Student: The target is the YCII-related domain-containing protein from Streptomyces, and the binder is a nanobody, with residues counted straight along each chain.
Target sequence: MYLVHARLRAPTGQQLPSHTAGFVCCQARDAECLEHVSVHESGDDWVLGLFFTTPTLAEAERNASRLCVRALQAPGPLRGWELIGSGAALIDAPWDVWDS
Starting nanobody: QVQLVETGGGLVQAGGSLRLSCVASGGTSSIGFVGWFRQAPGKERDFVAGIVWSDGTTYYQDSVKGRFTISRDNAKNTVYLQMNSLKPEDTAVYYCKAVLGYGGYSVTAKFVWGRGTLVTVSS

Here is the predicted structure of the unmutated complex.
Amino acid sequence: MYLVHARLRAPTGQQLPSHTAGFVCCQARDAECLEHVSVHESGDDWVLGLFFTTPTLAEAERNASRLCVRALQAPGPLRGWELIGSGAALIDAPWDVWDS
Amino acid sequence: QVQLVETGGGLVQAGGSLRLSCVASGGTSSIGFVGWFRQAPGKERDFVAGIVWSDGTTYYQDSVKGRFTISRDNAKNTVYLQMNSLKPEDTAVYYCKAVLGYGGYSVTAKFVWGRGTLVTVSS
Repeated sequence: MYLVHARLRAPTGQQLPSHTAGFVCCQARDAECLEHVSVHESGDDWVLGLFFTTPTLAEAERNASRLCVRALQAPGPLRGWELIGSGAALIDAPWDVWDS
Repeated sequence: QVQLVETGGGLVQAGGSLRLSCVASGGTSSIGFVGWFRQAPGKERDFVAGIVWSDGTTYYQDSVKGRFTISRDNAKNTVYLQMNSLKPEDTAVYYCKAVLGYGGYSVTAKFVWGRGTLVTVSS
């Protein structure tokens, strides 16, 4: 299982609604192998944790990128939010070691 | 297990209306979000509209906003998509999707699809 983080910023410092994780799940495609979504506040930003069961990390990163773009473009709680960075996290790595 | 069945598709002339139904059965208390998607020939399956189960918040694709309305009948475990002012570009197979275990800031990606219902809009 691979974890990919996507860091998000609101234009006005708004908070994400609690249903955001479920909305992201709704935007996922079966072939993307998404297993879990978390949404966390981190400093002035919010972070999506996207967990994949893809055979490789490269596939997980590709699927995460496609899902994020789709979820940000969809009419939903992420409309108007900006993706400011994304990347793989190691299993057991703390959130604060992800500097992208 | 949760199962979804779509009904209400058919042939309709441009400017007409249809109402699609998505009837859920089996363990339906776990449903947290229901979305309608559509797939036109040669295209990917696209989000059309969705409803958050807990508070009734709705979302609509821009191309259908003002023409389509999503709603839920709690007693019947049914989600409706009322489609008004239909256009030929609305022609697609329409699918409903239920996200299971939909709760809060942490969600297992567990969902089911219906089998789809064909909507054809003639000019």
Both the structures and the binding outcomes discussed here come from a computer model, not from laboratory measurement.

Student: Trial 1 makes the mutation T57N in CDR2 of the starting nanobody, which is the best design so far. How does it fare?

Tutor: It is predicted to bind worse, so the starting design stays the best. The binder's T57 only grazes the target's H19, and N57 has no lasting contact at all. Elsewhere, the binder's Q61 loses its contact with P75 and Y105 loses P17. Both side chains are polar and neither does much here, so the contacts explain the result only in part.

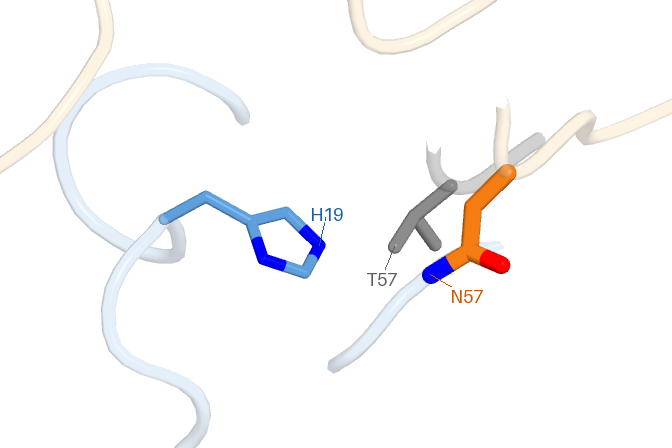
Close-up of T57N near the target's H19, with the old side chain in gray, the new one in orange and the target in blue. In every panel, a dashed line is a polar contact in that particular model; the text counts only contacts that most of the models share.

Student: Trial 2 joins two mutations, Y59L in CDR2 and V99N in CDR3. What happens to the best design so far?

Tutor: The pair is predicted to bind worse and is not kept. Y59 hydrogen-bonds to the target's H19 and lies against H19, P75, G76 and P77; L59 touches only F23. V99 rests on C25 and C26, while N99 keeps just C26. Leucine cannot replace tyrosine's hydrogen bond, which probably hurts, but the two mutations came together and their shares can't be separated.

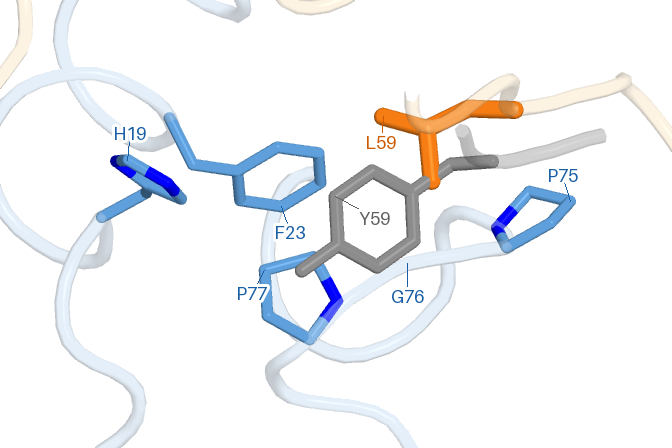
Close-up of Y59L, with the target's H19, F23, P75, G76 and P77.

Student: Trial 3 is A109P, in CDR3. Does proline work there?

Tutor: This one is also predicted to bind worse, and the best design so far is unchanged. A109 nestles against the target's L34 and E35 and pairs backbone to backbone with E35. P109 loses all of that and leans on C25 instead. Proline is generally a poor partner in backbone pairing, which is a likely reason. Y102 also gives up its hydrogen bond to the backbone of H19.

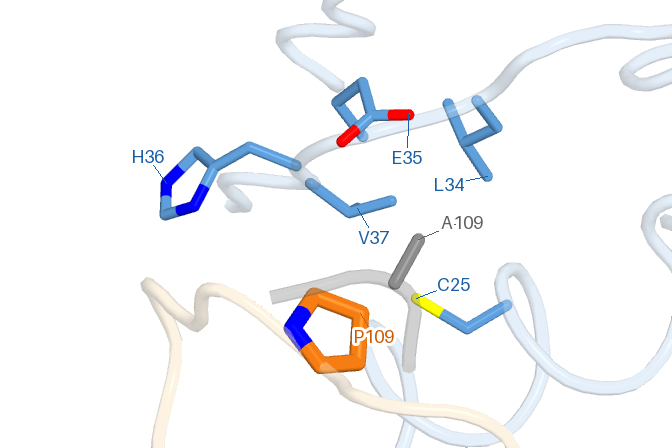
Close-up of A109P, with the target's C25, L34, E35, H36 and V37.

Student: Trial 4 puts a polar residue in place of a greasy one in CDR3: V107N. What is the prediction?

Tutor: V107N is predicted to bind better, and it becomes the best design so far. N107 keeps V107's contacts with A21 and C25 and its backbone bonds to H36 and V37, and it adds contact with G22. There is a cost, since the binder's Y102 lets go of H19 and G22. The contacts don't fully explain the gain; perhaps a polar side chain simply suits this spot.

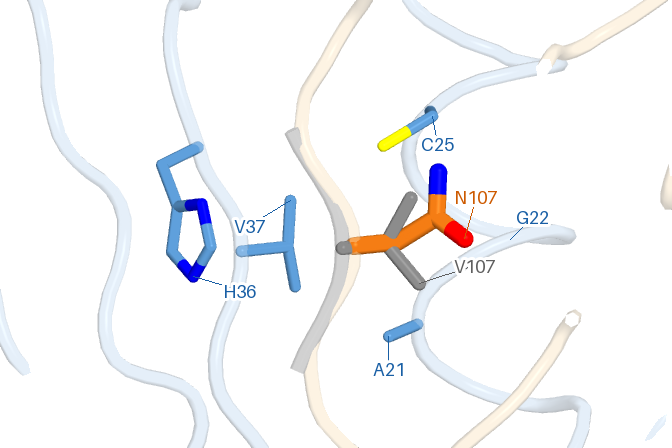
Close-up of V107N, with the target's A21, G22, C25, H36 and V37.

Student: Starting from the design with N107, trial 5 makes T108R/A109F in CDR3. Is there room for two larger side chains?

Tutor: Apparently not: the double mutation is predicted to bind far worse, so N107 alone remains the best design so far. The whole binding pose shifts. R108 merely brushes the target's W95, and F109 sits on A21, having lost L34, E35 and the backbone pairing with E35. N107 loses A21 and G22 too. Added bulk is the likely trouble, though this trial can't say which mutation matters more.

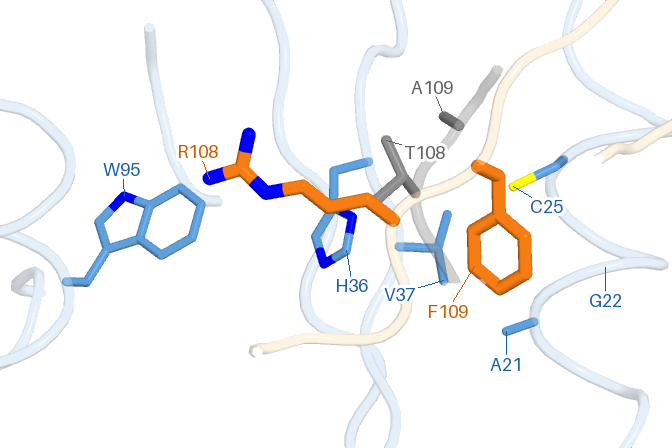
Close-up of T108R/A109F, with the old binder laid onto the new pose and the target's A21, G22, C25, H36, V37 and W95.

Student: Trial 6 is V52Q, in CDR2. Does the longer, polar side chain help?

Tutor: No, it is predicted to bind worse and is dropped. Both V52 and Q52 lie against the target's H19, and the binder's G104 even gains a backbone pairing with S18. The contact list therefore doesn't account for the loss. One possibility is that a greasy side chain is the better match for H19 here.

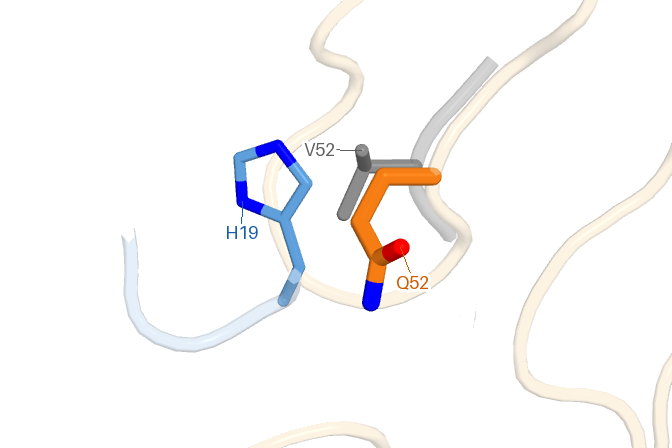
Close-up of V52Q beside the target's H19.

Student: Trial 7 swaps a small residue in CDR3 for a long, charged one: S106K. What does that do?

Tutor: Very little: predicted binding is about the same, and the best design so far stays as it was. S106 hydrogen-bonds to the target's H36. K106 gives that up and rests against S38 instead. One modest contact seems to stand in for another, so this position looks tolerant.

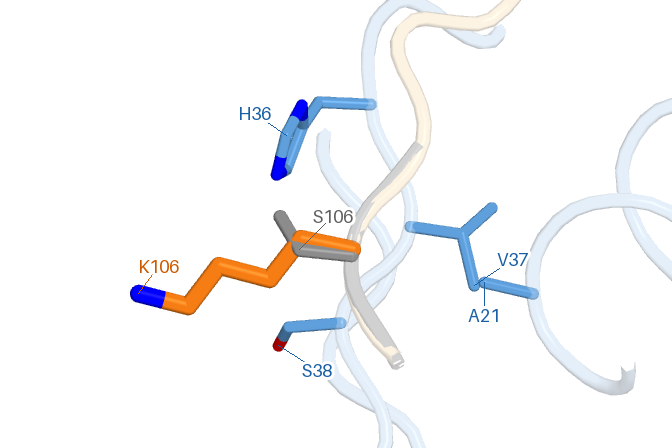
Close-up of S106K, with the target's A21, H36, V37 and S38.

Student: Trial 8 makes G103A/Y105T, both in CDR3. How does the pair do?

Tutor: It is predicted to bind worse and is not carried forward. G103 pairs backbone to backbone with the target's H19, and A103 has no lasting contact. Y105 hydrogen-bonds to the backbone of L16, spreads over L16, P17, S18, V39 and W46, and pairs by backbone with S18 and V39; T105 keeps only the pairing with V39. Threonine is probably too small to cover that surface, but the change at 103 may contribute as well.

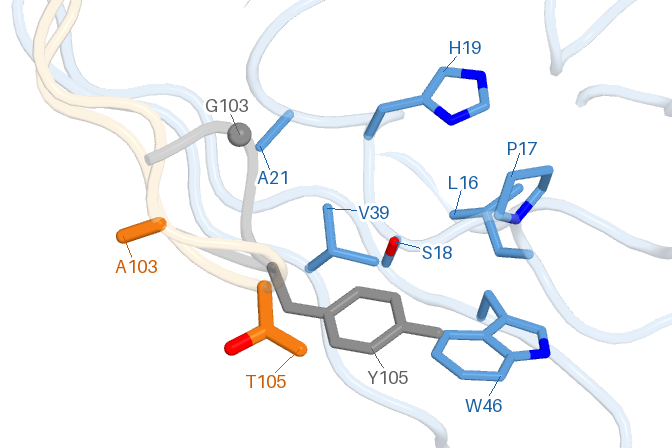
Close-up of G103A/Y105T, with the target's L16, P17, S18, H19, A21, V39 and W46.

Student: Trial 9 is Y105G/N107V, which removes one side chain and brings back the starting valine at 107. Where does that land?

Tutor: It is predicted to bind worse than the best design so far, which keeps Y105 and N107. G105 retains only the backbone pairing with the target's V39. V107 still touches A21 and C25 but no longer G22. Y102 regains H19, and K97 gains a hydrogen bond to the backbone of C25, yet neither makes up the difference. Glycine has no side chain to cover the target, a likely part of the loss.

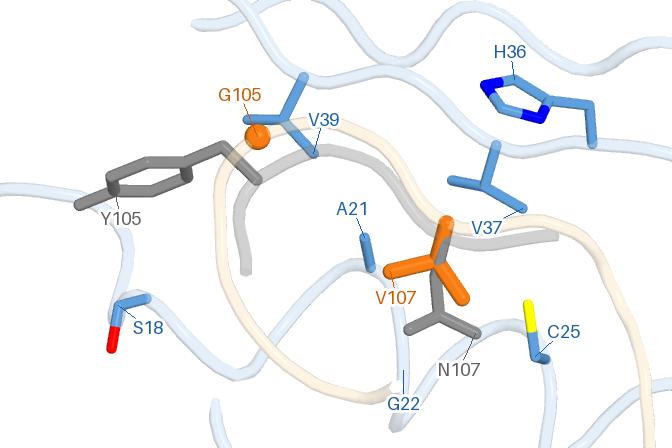
Close-up of Y105G/N107V, with the target's S18, A21, G22, C25, H36, V37 and V39.

Student: Trial 10 is S106V/T108K, changing the residues on either side of N107. What then?

Tutor: Predicted binding becomes far worse, and the pair is discarded. V106 now meets A21, G22 and C25 and pairs with V37, contacts that belong to N107 in the best design so far. K108 likewise pairs with E35, as A109 does there. That hints that the loop has slipped along the target. K97 also loses its hydrogen bonds to the backbones of C26 and A28. S106K was harmless, but the blame still can't be divided between these two.

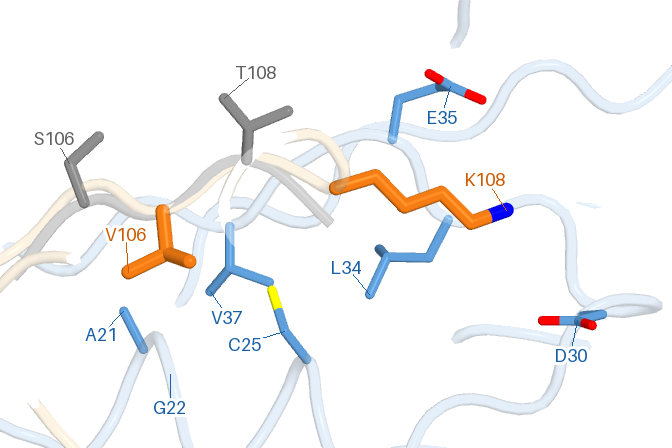
Close-up of S106V/T108K, with the target's A21, G22, C25, D30, L34, E35 and V37.

Student: Trial 11 is A109G/F111L, trimming two CDR3 side chains. Is smaller better?

Tutor: Not in this combination, which is predicted to bind worse; the best design so far stands. G109 only skims the target and loses A109's backbone pairing with E35. L111 moves from F111's contact with D30 to C25. The lost pairing may be what hurts, but with two mutations at once that remains a guess.

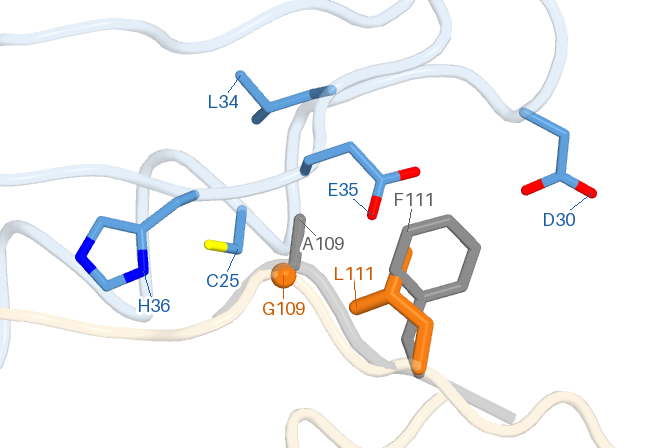
Close-up of A109G/F111L, with the target's C25, D30, L34, E35 and H36.

Student: Trial 12 moves to CDR1 with F33Y, which adds just a hydroxyl group. Does it matter?

Tutor: It does: F33Y is predicted to bind worse and isn't kept. F33 sits against the target's F23 and C26, and Y33 holds on to C26 alone. The added polar group probably suits this greasy patch less well. A new hydrogen bond from the binder's T108 to H36 doesn't compensate.

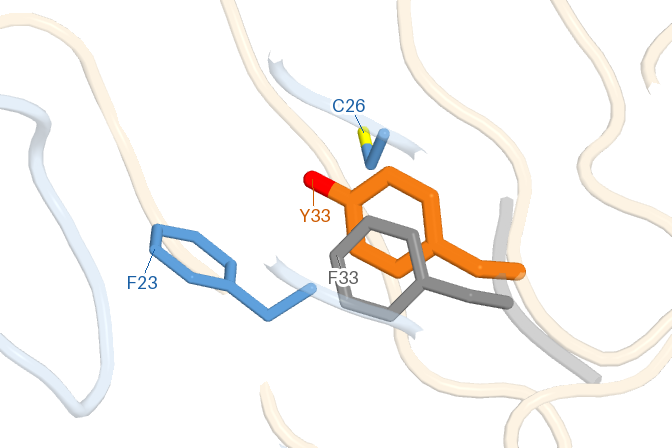
Close-up of F33Y, with the target's F23 and C26.

Student: Trial 13 does the reverse at 105. Y105F removes only the hydroxyl and keeps the ring. Is the ring enough?

Tutor: Not quite, as Y105F is predicted to bind worse, leaving the best design so far in place. F105 still covers the target's P17, S18, V39 and W46 and pairs with V39. It loses the hydrogen bond to the backbone of L16, which phenylalanine cannot make, and the backbone pairing with S18. The missing hydroxyl is the likely reason.

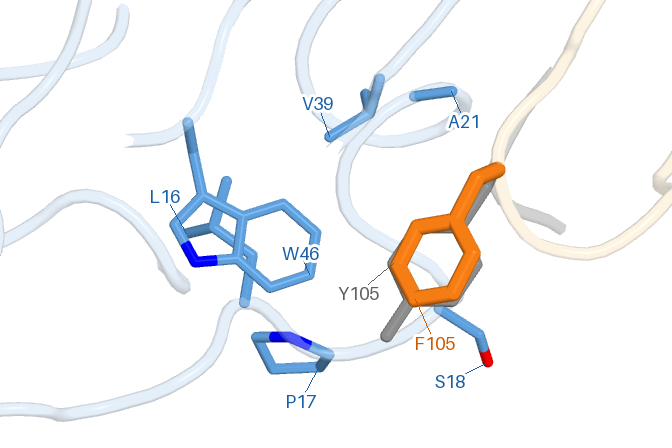
Close-up of Y105F, with the target's L16, P17, S18, A21, V39 and W46.

Student: Trial 14 is Y105G by itself, with N107 left in place. How bad is losing the whole side chain?

Tutor: Very: it is predicted to bind far worse, and it goes no further. The pose shifts, and G105 has no lasting contact with the target. F47 loses P75, S106 loses H36 and N107 loses G22. Y102 picks up S18 and H19, but that is no substitute. Without the large tyrosine, this end of the loop seems poorly anchored.

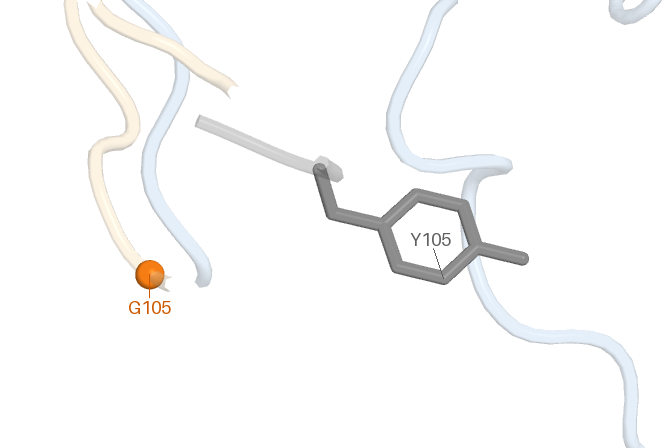
Close-up of Y105G, with the old binder laid onto the new pose.

Student: Trial 15 is A109L, a single mutation to a larger greasy residue. Does that fill the space usefully?

Tutor: No, A109L is predicted to bind far worse and is rejected. L109 swaps the target's L34 and E35 for A21, C25 and V37, and the backbone pairing with E35 disappears. N107 is displaced from A21 and G22, and Y105 from P17. Leucine is probably too big for this place, and here no second mutation can share the blame.

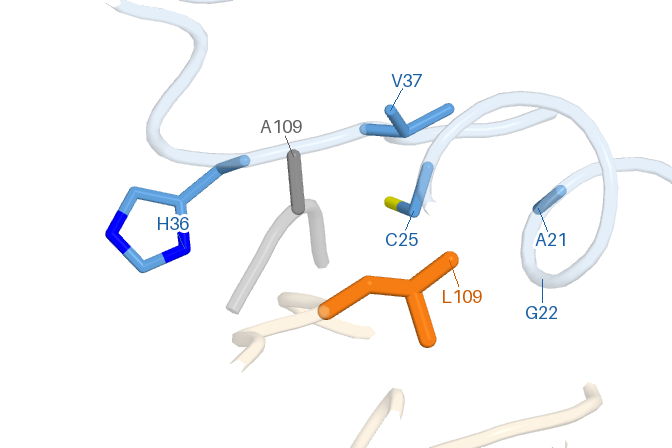
Close-up of A109L, with the old binder laid onto the new pose and the target's A21, G22, C25, H36 and V37.

Student: Trial 16 is Y105E/S106Y, which puts a charge at 105 and a tyrosine next door. Can the neighbour take over?

Tutor: It can't: the pair is predicted to bind far worse, and the best design so far is retained. Neither E105 nor Y106 makes any lasting contact, and Y59 loses its packing against the target's H19. A negative charge is a poor replacement for an aromatic ring on this surface, though S106Y may do harm of its own.

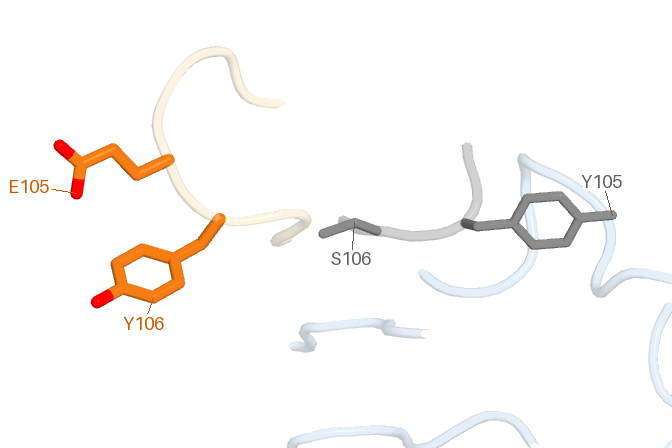
Close-up of Y105E/S106Y, with the old binder laid onto the new pose.

Student: Trial 17 tests a large aromatic at 107: N107F. Does it beat asparagine?

Tutor: It doesn't; the prediction is worse binding, so N107 stays. F107 makes the same contacts as N107, with A21, G22 and C25 and through its backbone with H36 and V37. The damage shows next to it, where Y105 loses its hydrogen bond to the backbone of L16 and its contacts with P17 and S18. The larger ring may be crowding Y105 out of place.

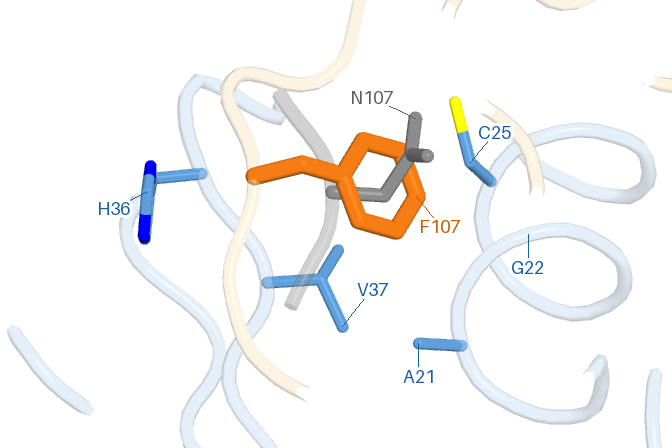
Close-up of N107F, with the target's A21, G22, C25, H36 and V37.

Student: Trial 18 is F111M, near the end of CDR3. What does methionine do?

Tutor: F111M is predicted to bind better, and with N107 it forms the new best design so far. F111 lies against the target's D30, while M111 turns to C25. A greasy side chain plausibly gains more beside cysteine than beside a charged aspartate. Contact with C25 can't be the whole story, though, because L111 made it too in the weaker A109G/F111L pair.

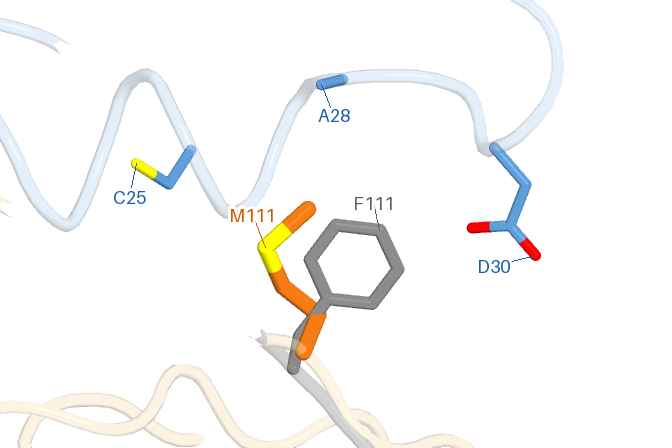
Close-up of F111M, with the target's C25, A28 and D30.

Student: Trial 19 adds W53L in CDR2 and Y102N in CDR3 to that design. Do these two count for anything?

Tutor: Yes, the pair is predicted to bind better and is carried forward. Neither position has a lasting contact with the target, before or after. Nearby, G103 gains a backbone hydrogen bond to S18, while Y105 loses its backbone pairing with S18. Those shifts don't clearly explain the improvement, and nothing shows which mutation brings it.

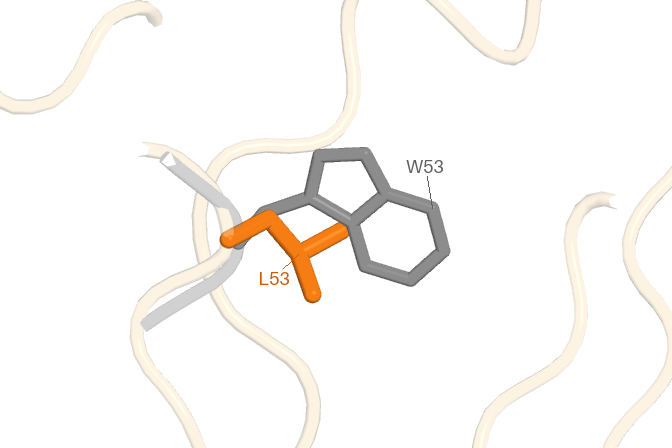
Close-up of W53L, which lies away from the target.

Student: Which design finishes as the overall best?

Tutor: The one carrying V107N, F111M, W53L and Y102N. It is predicted to bind far better than the starting nanobody, and the model is confident in its interface.
Final nanobody: QVQLVETGGGLVQAGGSLRLSCVASGGTSSIGFVGWFRQAPGKERDFVAGIVLSDGTTYYQDSVKGRFTISRDNAKNTVYLQMNSLKPEDTAVYYCKAVLGNGGYSNTAKMVWGRGTLVTVSS

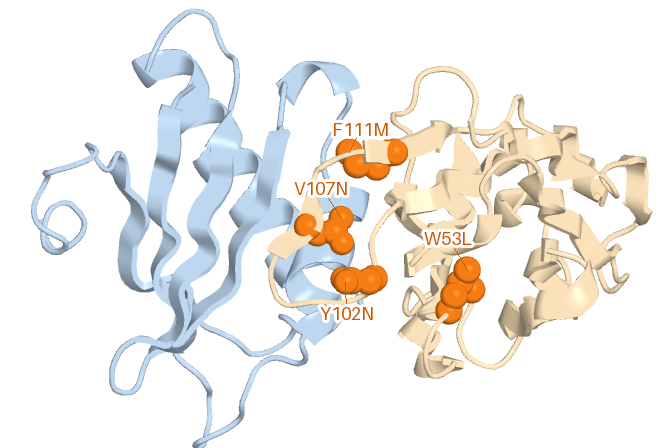
The whole final complex, with the target in pale blue, the binder in pale orange and the side chains that differ from the start as orange spheres.

Student: So what does this target want from a binder?

Tutor: The predictions favor a CDR3 that lies along the target's strand from E35 to V39, with a few well-chosen side chains. Position 105 wants tyrosine: its ring covers P17, S18, V39 and W46, and its hydroxyl reaches the backbone of L16. Every replacement tried there did worse, even phenylalanine. Position 109 wants alanine, because leucine alone was far worse, proline was worse, and phenylalanine and glycine failed in company with other mutations. Position 107 favors asparagine over valine or phenylalanine, and 111 favors methionine over phenylalanine. Position 106 accepts serine or lysine equally.

Outside CDR3, phenylalanine at 33 suits the greasy patch of F23 and C26, and valine at 52 is preferred beside H19. Y59 and V99 look valuable, but they were only tested together. In the final model K97 also holds the backbones of C26 and A28, while E44 and D62 form salt bridges with the target's R29 and R79; none of these three was ever changed.

What to avoid is bulk at 109 and the loss of the tyrosine at 105. Residues with no contact can still be worth changing, as W53L/Y102N suggests, though the reason there stays open.